# A minibinder for an integrase DNA-binding domain

An arginine sits on a strand between a tyrosine and a leucine, in a site that offers two more arginines, several aromatic rings and an exposed strand edge. The target is an integrase DNA-binding domain-containing protein from Pseudomonadota, and the binder has 75 residues.

Target sequence: MPLSDIACKRAKPKDKPYRLSDGDGLYLRVQTNGSKLWQLRYLYLDKENILSFGQYPLVSLLGARGKRDEAKKLLIAGIDPAARRKQEKITAITEARGACAA

Starting binder: SFRREMRDIKDSFLKDKSPEVLEKLKAFADKMAKSDLFSDDFIREFREDVDLIKPDNLDKDHVMQLIDFTLDVLN

All structures and outcomes here are computed, and none has been tested in the laboratory.

In the starting model, a binder loop pairs with the backbone of target Glu48, while helices 3 and 4 lie against the target's strands and a neighbouring loop. Every mutation is in the binder, and each variant is compared with the baseline, the best design up to that point.

## Asp41→Leu, Asp59→Gln

Q: What do Asp41→Leu and Asp59→Gln do together?

A: Predicted affinity falls sharply. Asp41, in helix 3, only grazes target Asn49 and Ile50, whereas the loop residue Asp59 forms a salt bridge with target Lys16. Neutral glutamine cannot keep that charge pairing, but the variant has no reliable placement and either mutation could be responsible.

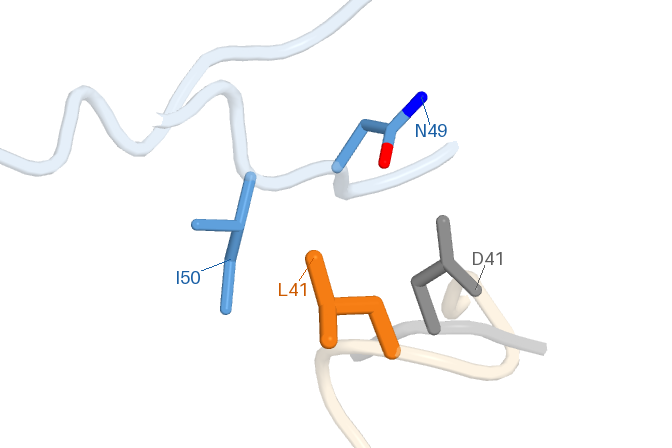
Asp41→Leu near target Asn49 and Ile50, with the old side chain gray, the new one orange and target residues blue. Dashes in these pictures mark polar contacts in a single prediction; some don't hold up in repeat predictions, and the text doesn't count them.

## Asp36→Glu, Phe42→Arg, Gln65→Leu

Q: How do Asp36→Glu, Phe42→Arg and Gln65→Leu fare?

A: They are expected to reduce affinity greatly. Loop residue Asp36 hardly meets the target, Phe42 in helix 3 rests on target Arg41, and Gln65 in helix 4 lies against target Tyr18. An arginine at 42 might repel the target's own, though no dependable structure emerges to show it.

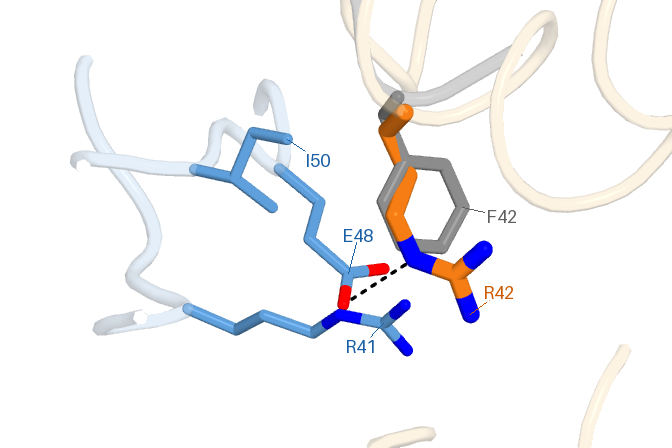
Phe42→Arg with target Arg41, Glu48 and Ile50.

## Glu45→Ala

Q: What follows from Glu45→Ala in helix 3?

A: It is predicted to destabilize the complex severely. Glu45 forms salt bridges with target Arg19 and Arg41 and a hydrogen bond with target Gln39. Alanine's methyl group can make none of these, which probably explains why the binder no longer docks convincingly.

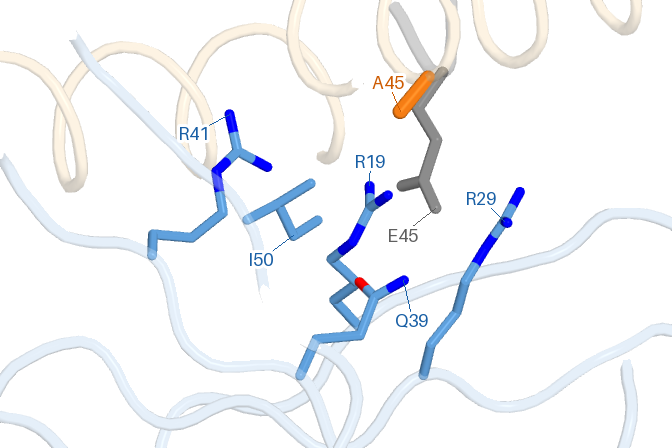
Glu45→Ala with target Arg19, Gln39 and Arg41.

## Leu37→Asp, Asp49→Trp

Q: What is the effect of Leu37→Asp with Asp49→Trp?

A: The binder is far less likely to bind, by the model. Leu37 pairs its backbone with target Glu48, and Asp49, in helix 3, forms salt bridges with target Arg19 and Arg29. Tryptophan replaces that charge with bulk, a plausible cause, but the docking is uncertain and Asp37 may contribute.

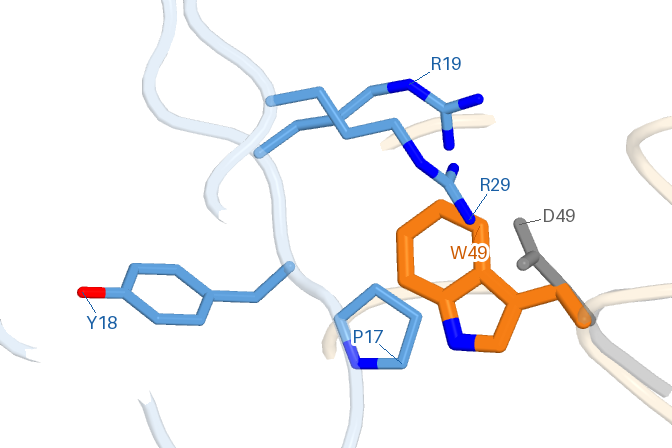
Asp49→Trp, laid onto the baseline pose, with target Arg19 and Arg29.

## Gln65→Leu

Q: What does Gln65→Leu do alone?

A: Predicted affinity decreases steeply, so this mutation could by itself account for the earlier triple's result. Leucine might seem able to replace glutamine against target Tyr18, yet no trustworthy complex forms. The position may need a polar group, which the ring contact alone does not explain.

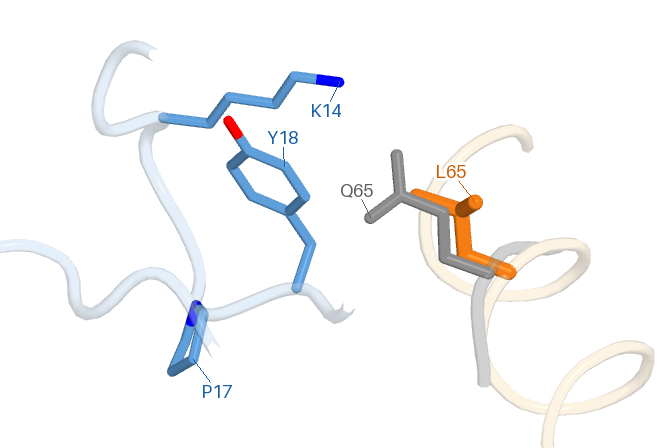
Gln65→Leu with target Pro17 and Tyr18.

## Asp72→Leu

Q: How does the complex respond to Asp72→Leu?

A: Predicted affinity is about unchanged, and the baseline stays. Asp72, in the loop after helix 4, hydrogen-bonds to target Tyr27, which leucine merely brushes. Elsewhere, binder Phe42 and Glu45 gain packing on target Ile50, while binder Ser39, Leu52 and Gln65 each lose a contact. These shifts may cancel, and the Tyr27 bond appears dispensable.

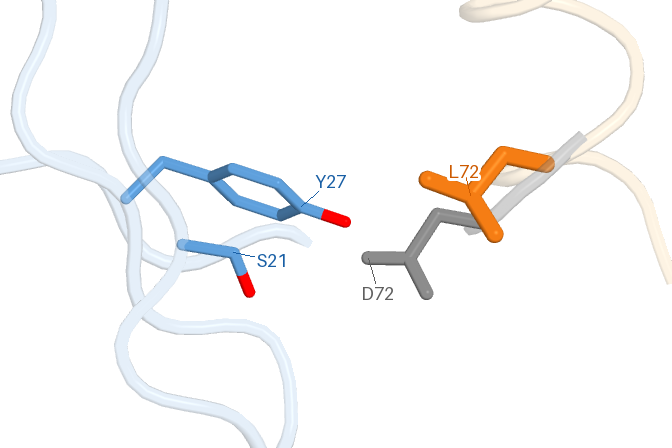
Asp72→Leu with target Ser21 and Tyr27.

## Glu45→Asp

Q: What happens with Glu45→Asp?

A: Predicted affinity drops a long way, and the binder's position becomes uncertain. Aspartate keeps the charge but is one methylene shorter. Taken with the alanine result, this suggests that the carboxylate needs glutamate's reach to engage target Arg19, Arg41 and Gln39.

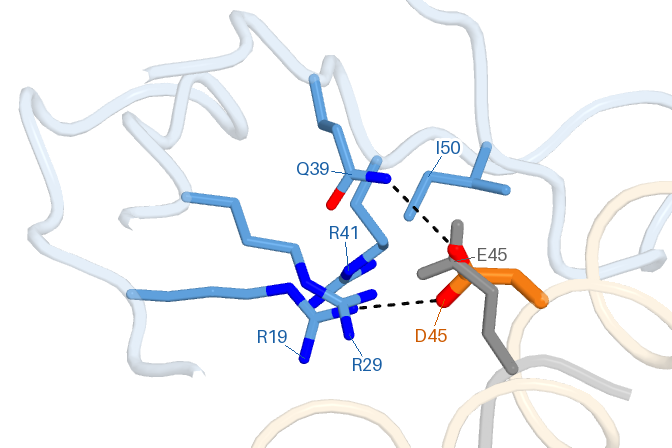
Glu45→Asp with target Arg19, Gln39 and Arg41.

## Phe38→Asp, Phe42→Tyr, Asp72→Ile

Q: What comes of Phe38→Asp, Phe42→Tyr and Asp72→Ile?

A: A large destabilization of the complex is predicted, with no clear docking. Phe38 lies against target Glu48, where an aspartate could be repelled, and Tyr42 adds a hydroxyl to the ring beside target Arg41. Since leucine is tolerated at 72, the two phenylalanine replacements are the likelier causes.

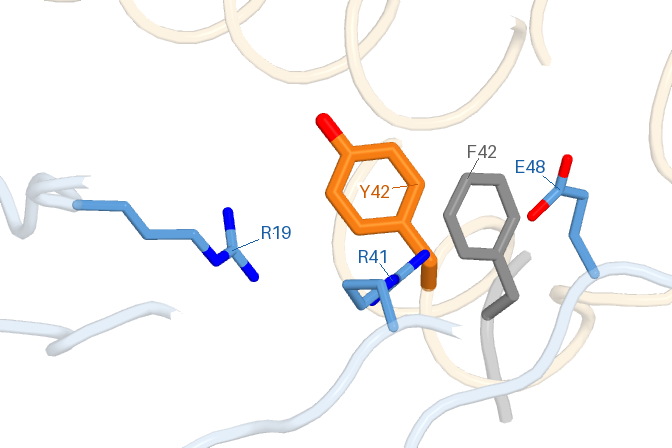
Phe42→Tyr, laid onto the baseline pose, with target Arg19, Arg41 and Glu48.

## Phe38→Leu, Phe42→Leu

Q: Where do Phe38→Leu and Phe42→Leu lead?

A: The pair is expected to reduce affinity markedly. Both positions stay hydrophobic but lose the flat rings that rest on target Glu48 and Arg41. At least one ring seems to matter, at the interface or within the binder's fold, though no reliable structure shows which.

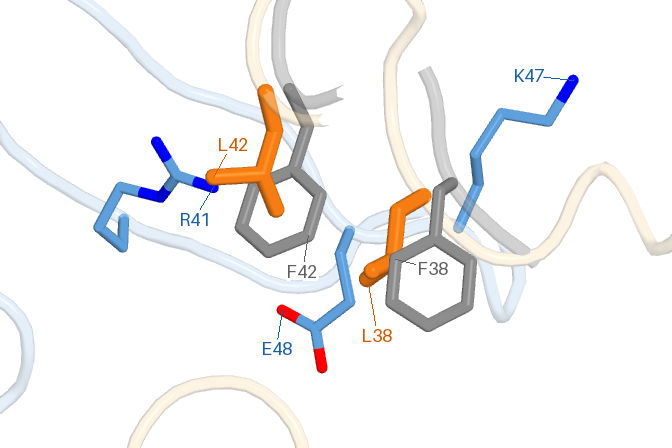
Phe38→Leu and Phe42→Leu, laid onto the baseline pose, with target Arg41 and Glu48.

## Leu52→Gly, Thr70→Arg, Val73→Ile

Q: How do Leu52→Gly, Thr70→Arg and Val73→Ile compare with the baseline?

A: Predicted affinity falls, and the placement is doubtful. Leu52 covers target Lys16 and Pro17, Thr70 has no lasting target contact, and Val73 touches target Arg41 and Glu48. Glycine removes packing and may loosen helix 3, while Arg70 adds positive charge near an arginine-rich site. Their effects cannot be separated.

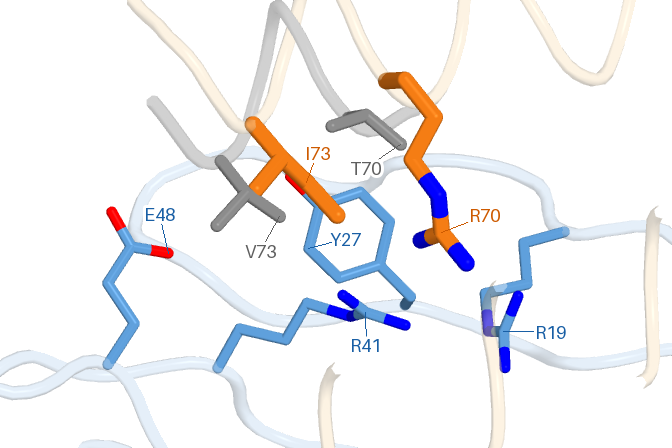
Val73→Ile and Thr70→Arg with target Tyr27, Arg41 and Glu48.

## Asp36→Tyr, Ser39→Trp, Leu74→Tyr

Q: What results from Asp36→Tyr, Ser39→Trp and Leu74→Tyr?

A: By the model, binding becomes much less likely. Asp36 and Leu74 are peripheral, but Ser39 hydrogen-bonds to the backbone of target Glu48 and to target Asn49. Tryptophan may crowd this close pairing, although with three new aromatics and no settled pose, that is only an inference.

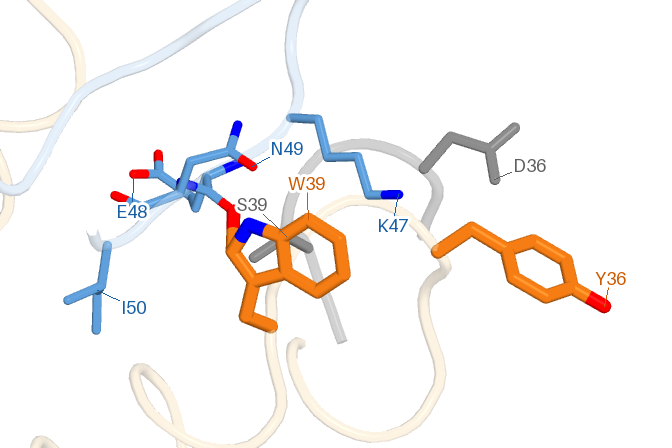
Ser39→Trp and Asp36→Tyr with target Lys47, Glu48 and Asn49.

## His62→Phe, Val73→Leu

Q: What do His62→Phe and Val73→Leu bring?

A: Predicted affinity rises sharply, and this variant becomes the baseline. In helix 4, His62 touches target Lys16, whereas Phe62 covers Pro17 as well. Leu73 keeps valine's contact with target Arg41 but not with Glu48. A nonpolar ring suits proline and the hydrocarbon stem of lysine, making Phe62 an appealing explanation, but neither mutation is tested alone.

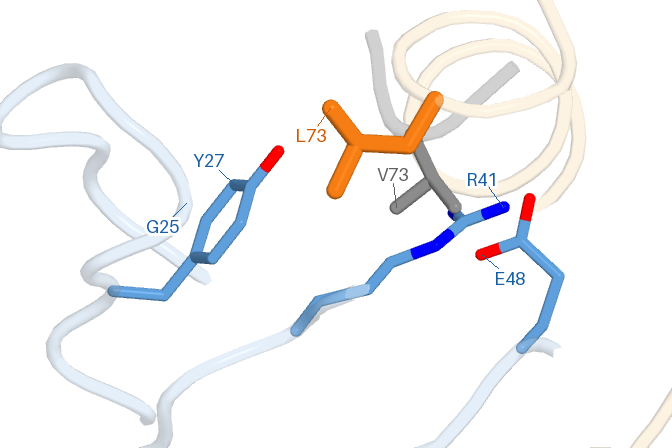
Val73→Leu with target Tyr27, Arg41 and Glu48.

## Phe42→Leu, Gln65→Glu, Asp72→Asn

Q: How does the new baseline take Phe42→Leu, Gln65→Glu and Asp72→Asn?

A: Predicted affinity decreases, and the mutations are not kept. Leu42 retains contact with target Arg41 and Glu48 and adds Ile50. Glu65 stays against target Tyr18 and gains a hydrogen bond to the Arg19 backbone, while Asn72 loses the bond to target Tyr27. These contacts do not readily explain the decline, which may reflect the missing ring at 42.

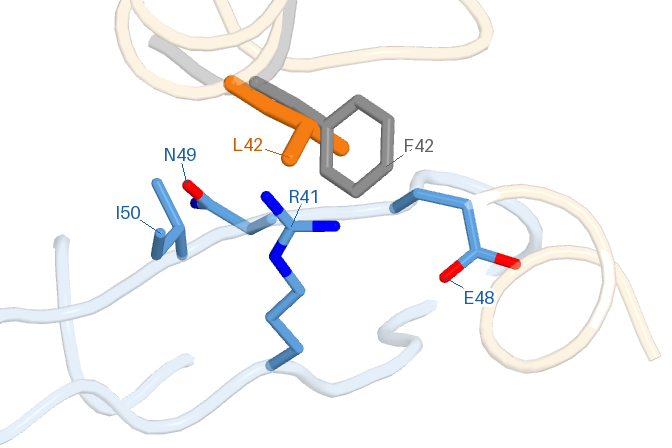
Phe42→Leu with target Arg41, Glu48 and Ile50.

## Gln65→Asn

Q: What difference does Gln65→Asn make?

A: It is expected to enhance affinity and joins the baseline. Asparagine keeps the contact with target Tyr18 and adds a hydrogen bond to the backbone of target Arg19. The shorter side chain apparently positions its amide better than glutamine does. Leucine, tried earlier, has no group that could make this bond.

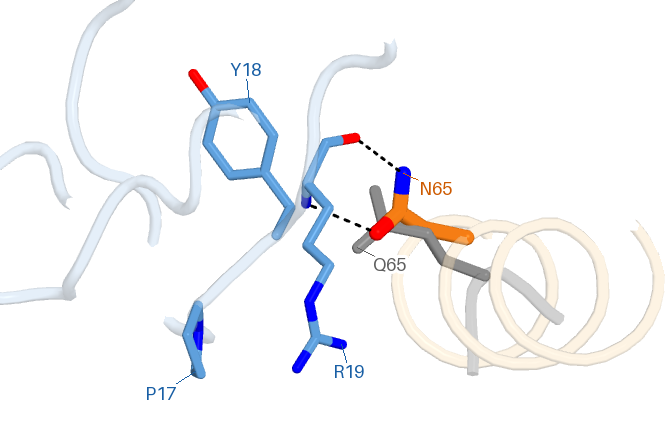
Gln65→Asn with target Pro17, Tyr18 and Arg19.

## Asp36→Gly, Thr70→Ile, Leu73→Glu

Q: What is the outcome of Asp36→Gly, Thr70→Ile and Leu73→Glu?

A: They are predicted to stabilize the complex greatly, and all three carry forward. Gly36 grazes target Lys47 as aspartate does, and Ile70 keeps a backbone hydrogen bond to target Arg41 that Thr70 makes in the baseline. Glu73 gives up leucine's packing on Arg41 and has no stable partner.

Elsewhere, binder Phe42 gains target Ile50, Glu45 gains packing on target Arg29, and Asp72 hydrogen-bonds to target Ser21, while Ser39 loses its bond to target Asn49. The benefit may come from a resettled interface or added negative charge near the arginines, but no single mutation can be credited.

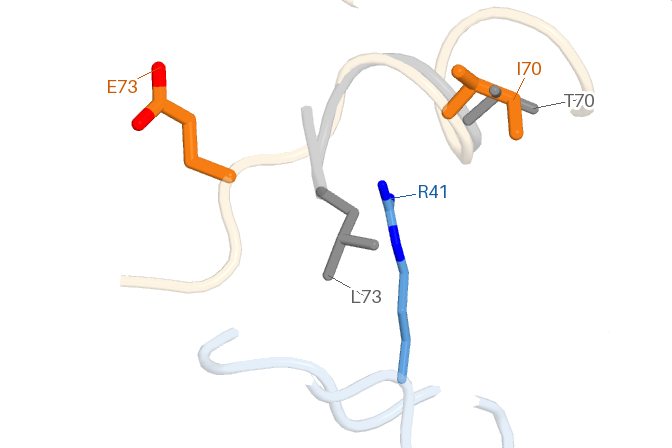
Leu73→Glu and Thr70→Ile with target Arg41, the old binder laid onto the new pose.

## Leu52→Tyr, Asn65→Leu

Q: What do Leu52→Tyr and Asn65→Leu do to this baseline?

A: Predicted affinity plunges, leaving no credible docking. Leu65 cannot keep asparagine's hydrogen bond to the target Arg19 backbone, and the result echoes the earlier leucine there. Tyr52 may also be too bulky beside target Lys16 and Pro17, but its own effect is unknown.

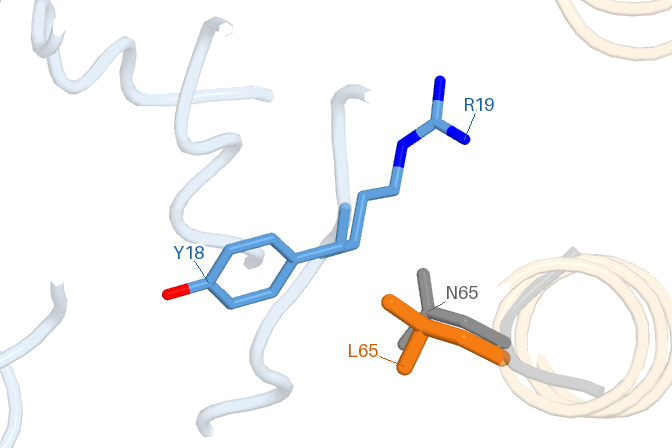
Asn65→Leu, laid onto the baseline pose, with target Tyr18 and Arg19.

## Asn65→Phe

Q: How does Asn65→Phe fare?

A: It is predicted to destabilize the complex heavily. A ring could in principle stack on target Tyr18, but the model finds no convincing arrangement. Like leucine, phenylalanine would probably cover the target Arg19 backbone without offering it a hydrogen-bond partner.

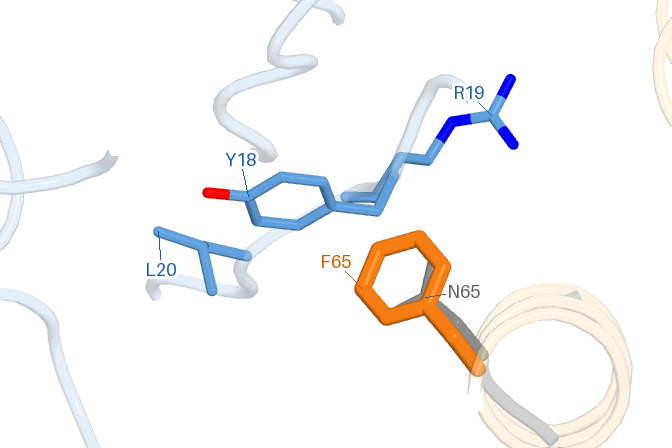
Asn65→Phe, laid onto the baseline pose, with target Tyr18, Arg19 and Leu20.

## Leu37→Met, Asp49→Glu, Phe62→Val

Q: What follows from Leu37→Met, Asp49→Glu and Phe62→Val?

A: The binder is much less likely to bind, by the model, and its placement is unresolved. Methionine could still pair its backbone with target Glu48. Glu49 keeps the charge facing target Arg19 and Arg29 but may overreach, and Val62 offers less surface to target Lys16 and Pro17. Any of the three may contribute.

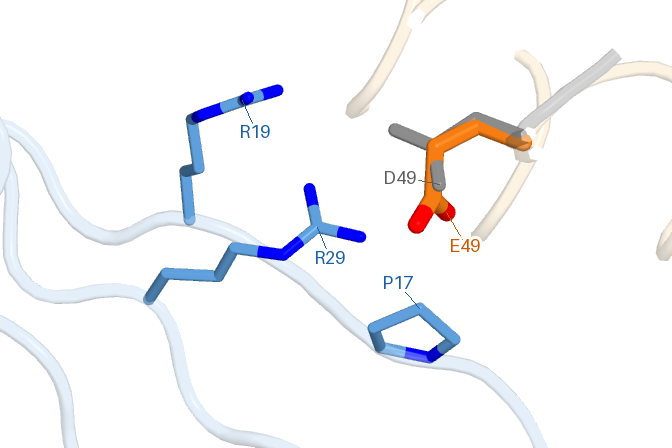
Asp49→Glu, laid onto the baseline pose, with target Arg19 and Arg29.

## The final design

The best design carries Asp36→Gly, His62→Phe, Gln65→Asn, Thr70→Ile and Val73→Glu, the last by way of leucine. Its predicted affinity is far above that of the starting binder, and its interface is modelled with confidence.

Final binder: SFRREMRDIKDSFLKDKSPEVLEKLKAFADKMAKSGLFSDDFIREFREDVDLIKPDNLDKDFVMNLIDFILDELN

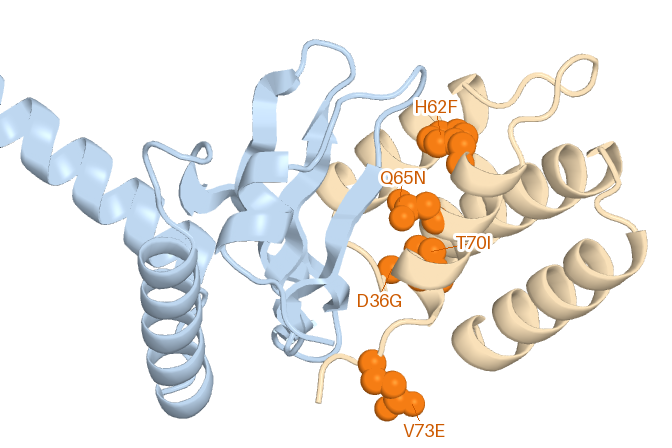
The final complex, with the target pale blue, the binder pale orange and side chains that differ from the start as orange spheres.

## What this target wants

The predictions favor acids of the right length facing the target's arginines. Binder Glu45 pairs with target Arg19 and hydrogen-bonds to Gln39, and neither alanine nor aspartate replaces it. Binder Asp49 bridges target Arg19 and Arg29, although its substitutions are tested only in combination.

They also favor a small polar amide at binder position 65, where asparagine lies against target Tyr18 and bonds to the Arg19 backbone. Around these polar contacts, the final model uses hydrophobic packing: binder Phe42 and Phe69 on target Arg41, Phe38 on target Glu48, and Leu52 and Phe62 on target Lys16 and Pro17. Binder Leu37 and a small Ser39 hold the backbone pairing with target Glu48. Position 72 tolerates leucine in the starting design, and position 73 needs no steady contact.

The clearest things to avoid, by the model, are a shorter side chain at 45 and leucine or phenylalanine at 65. Combined mutations also suggest caution about bulk at 39 or 49 and about removing the rings at 38, 42 or 62.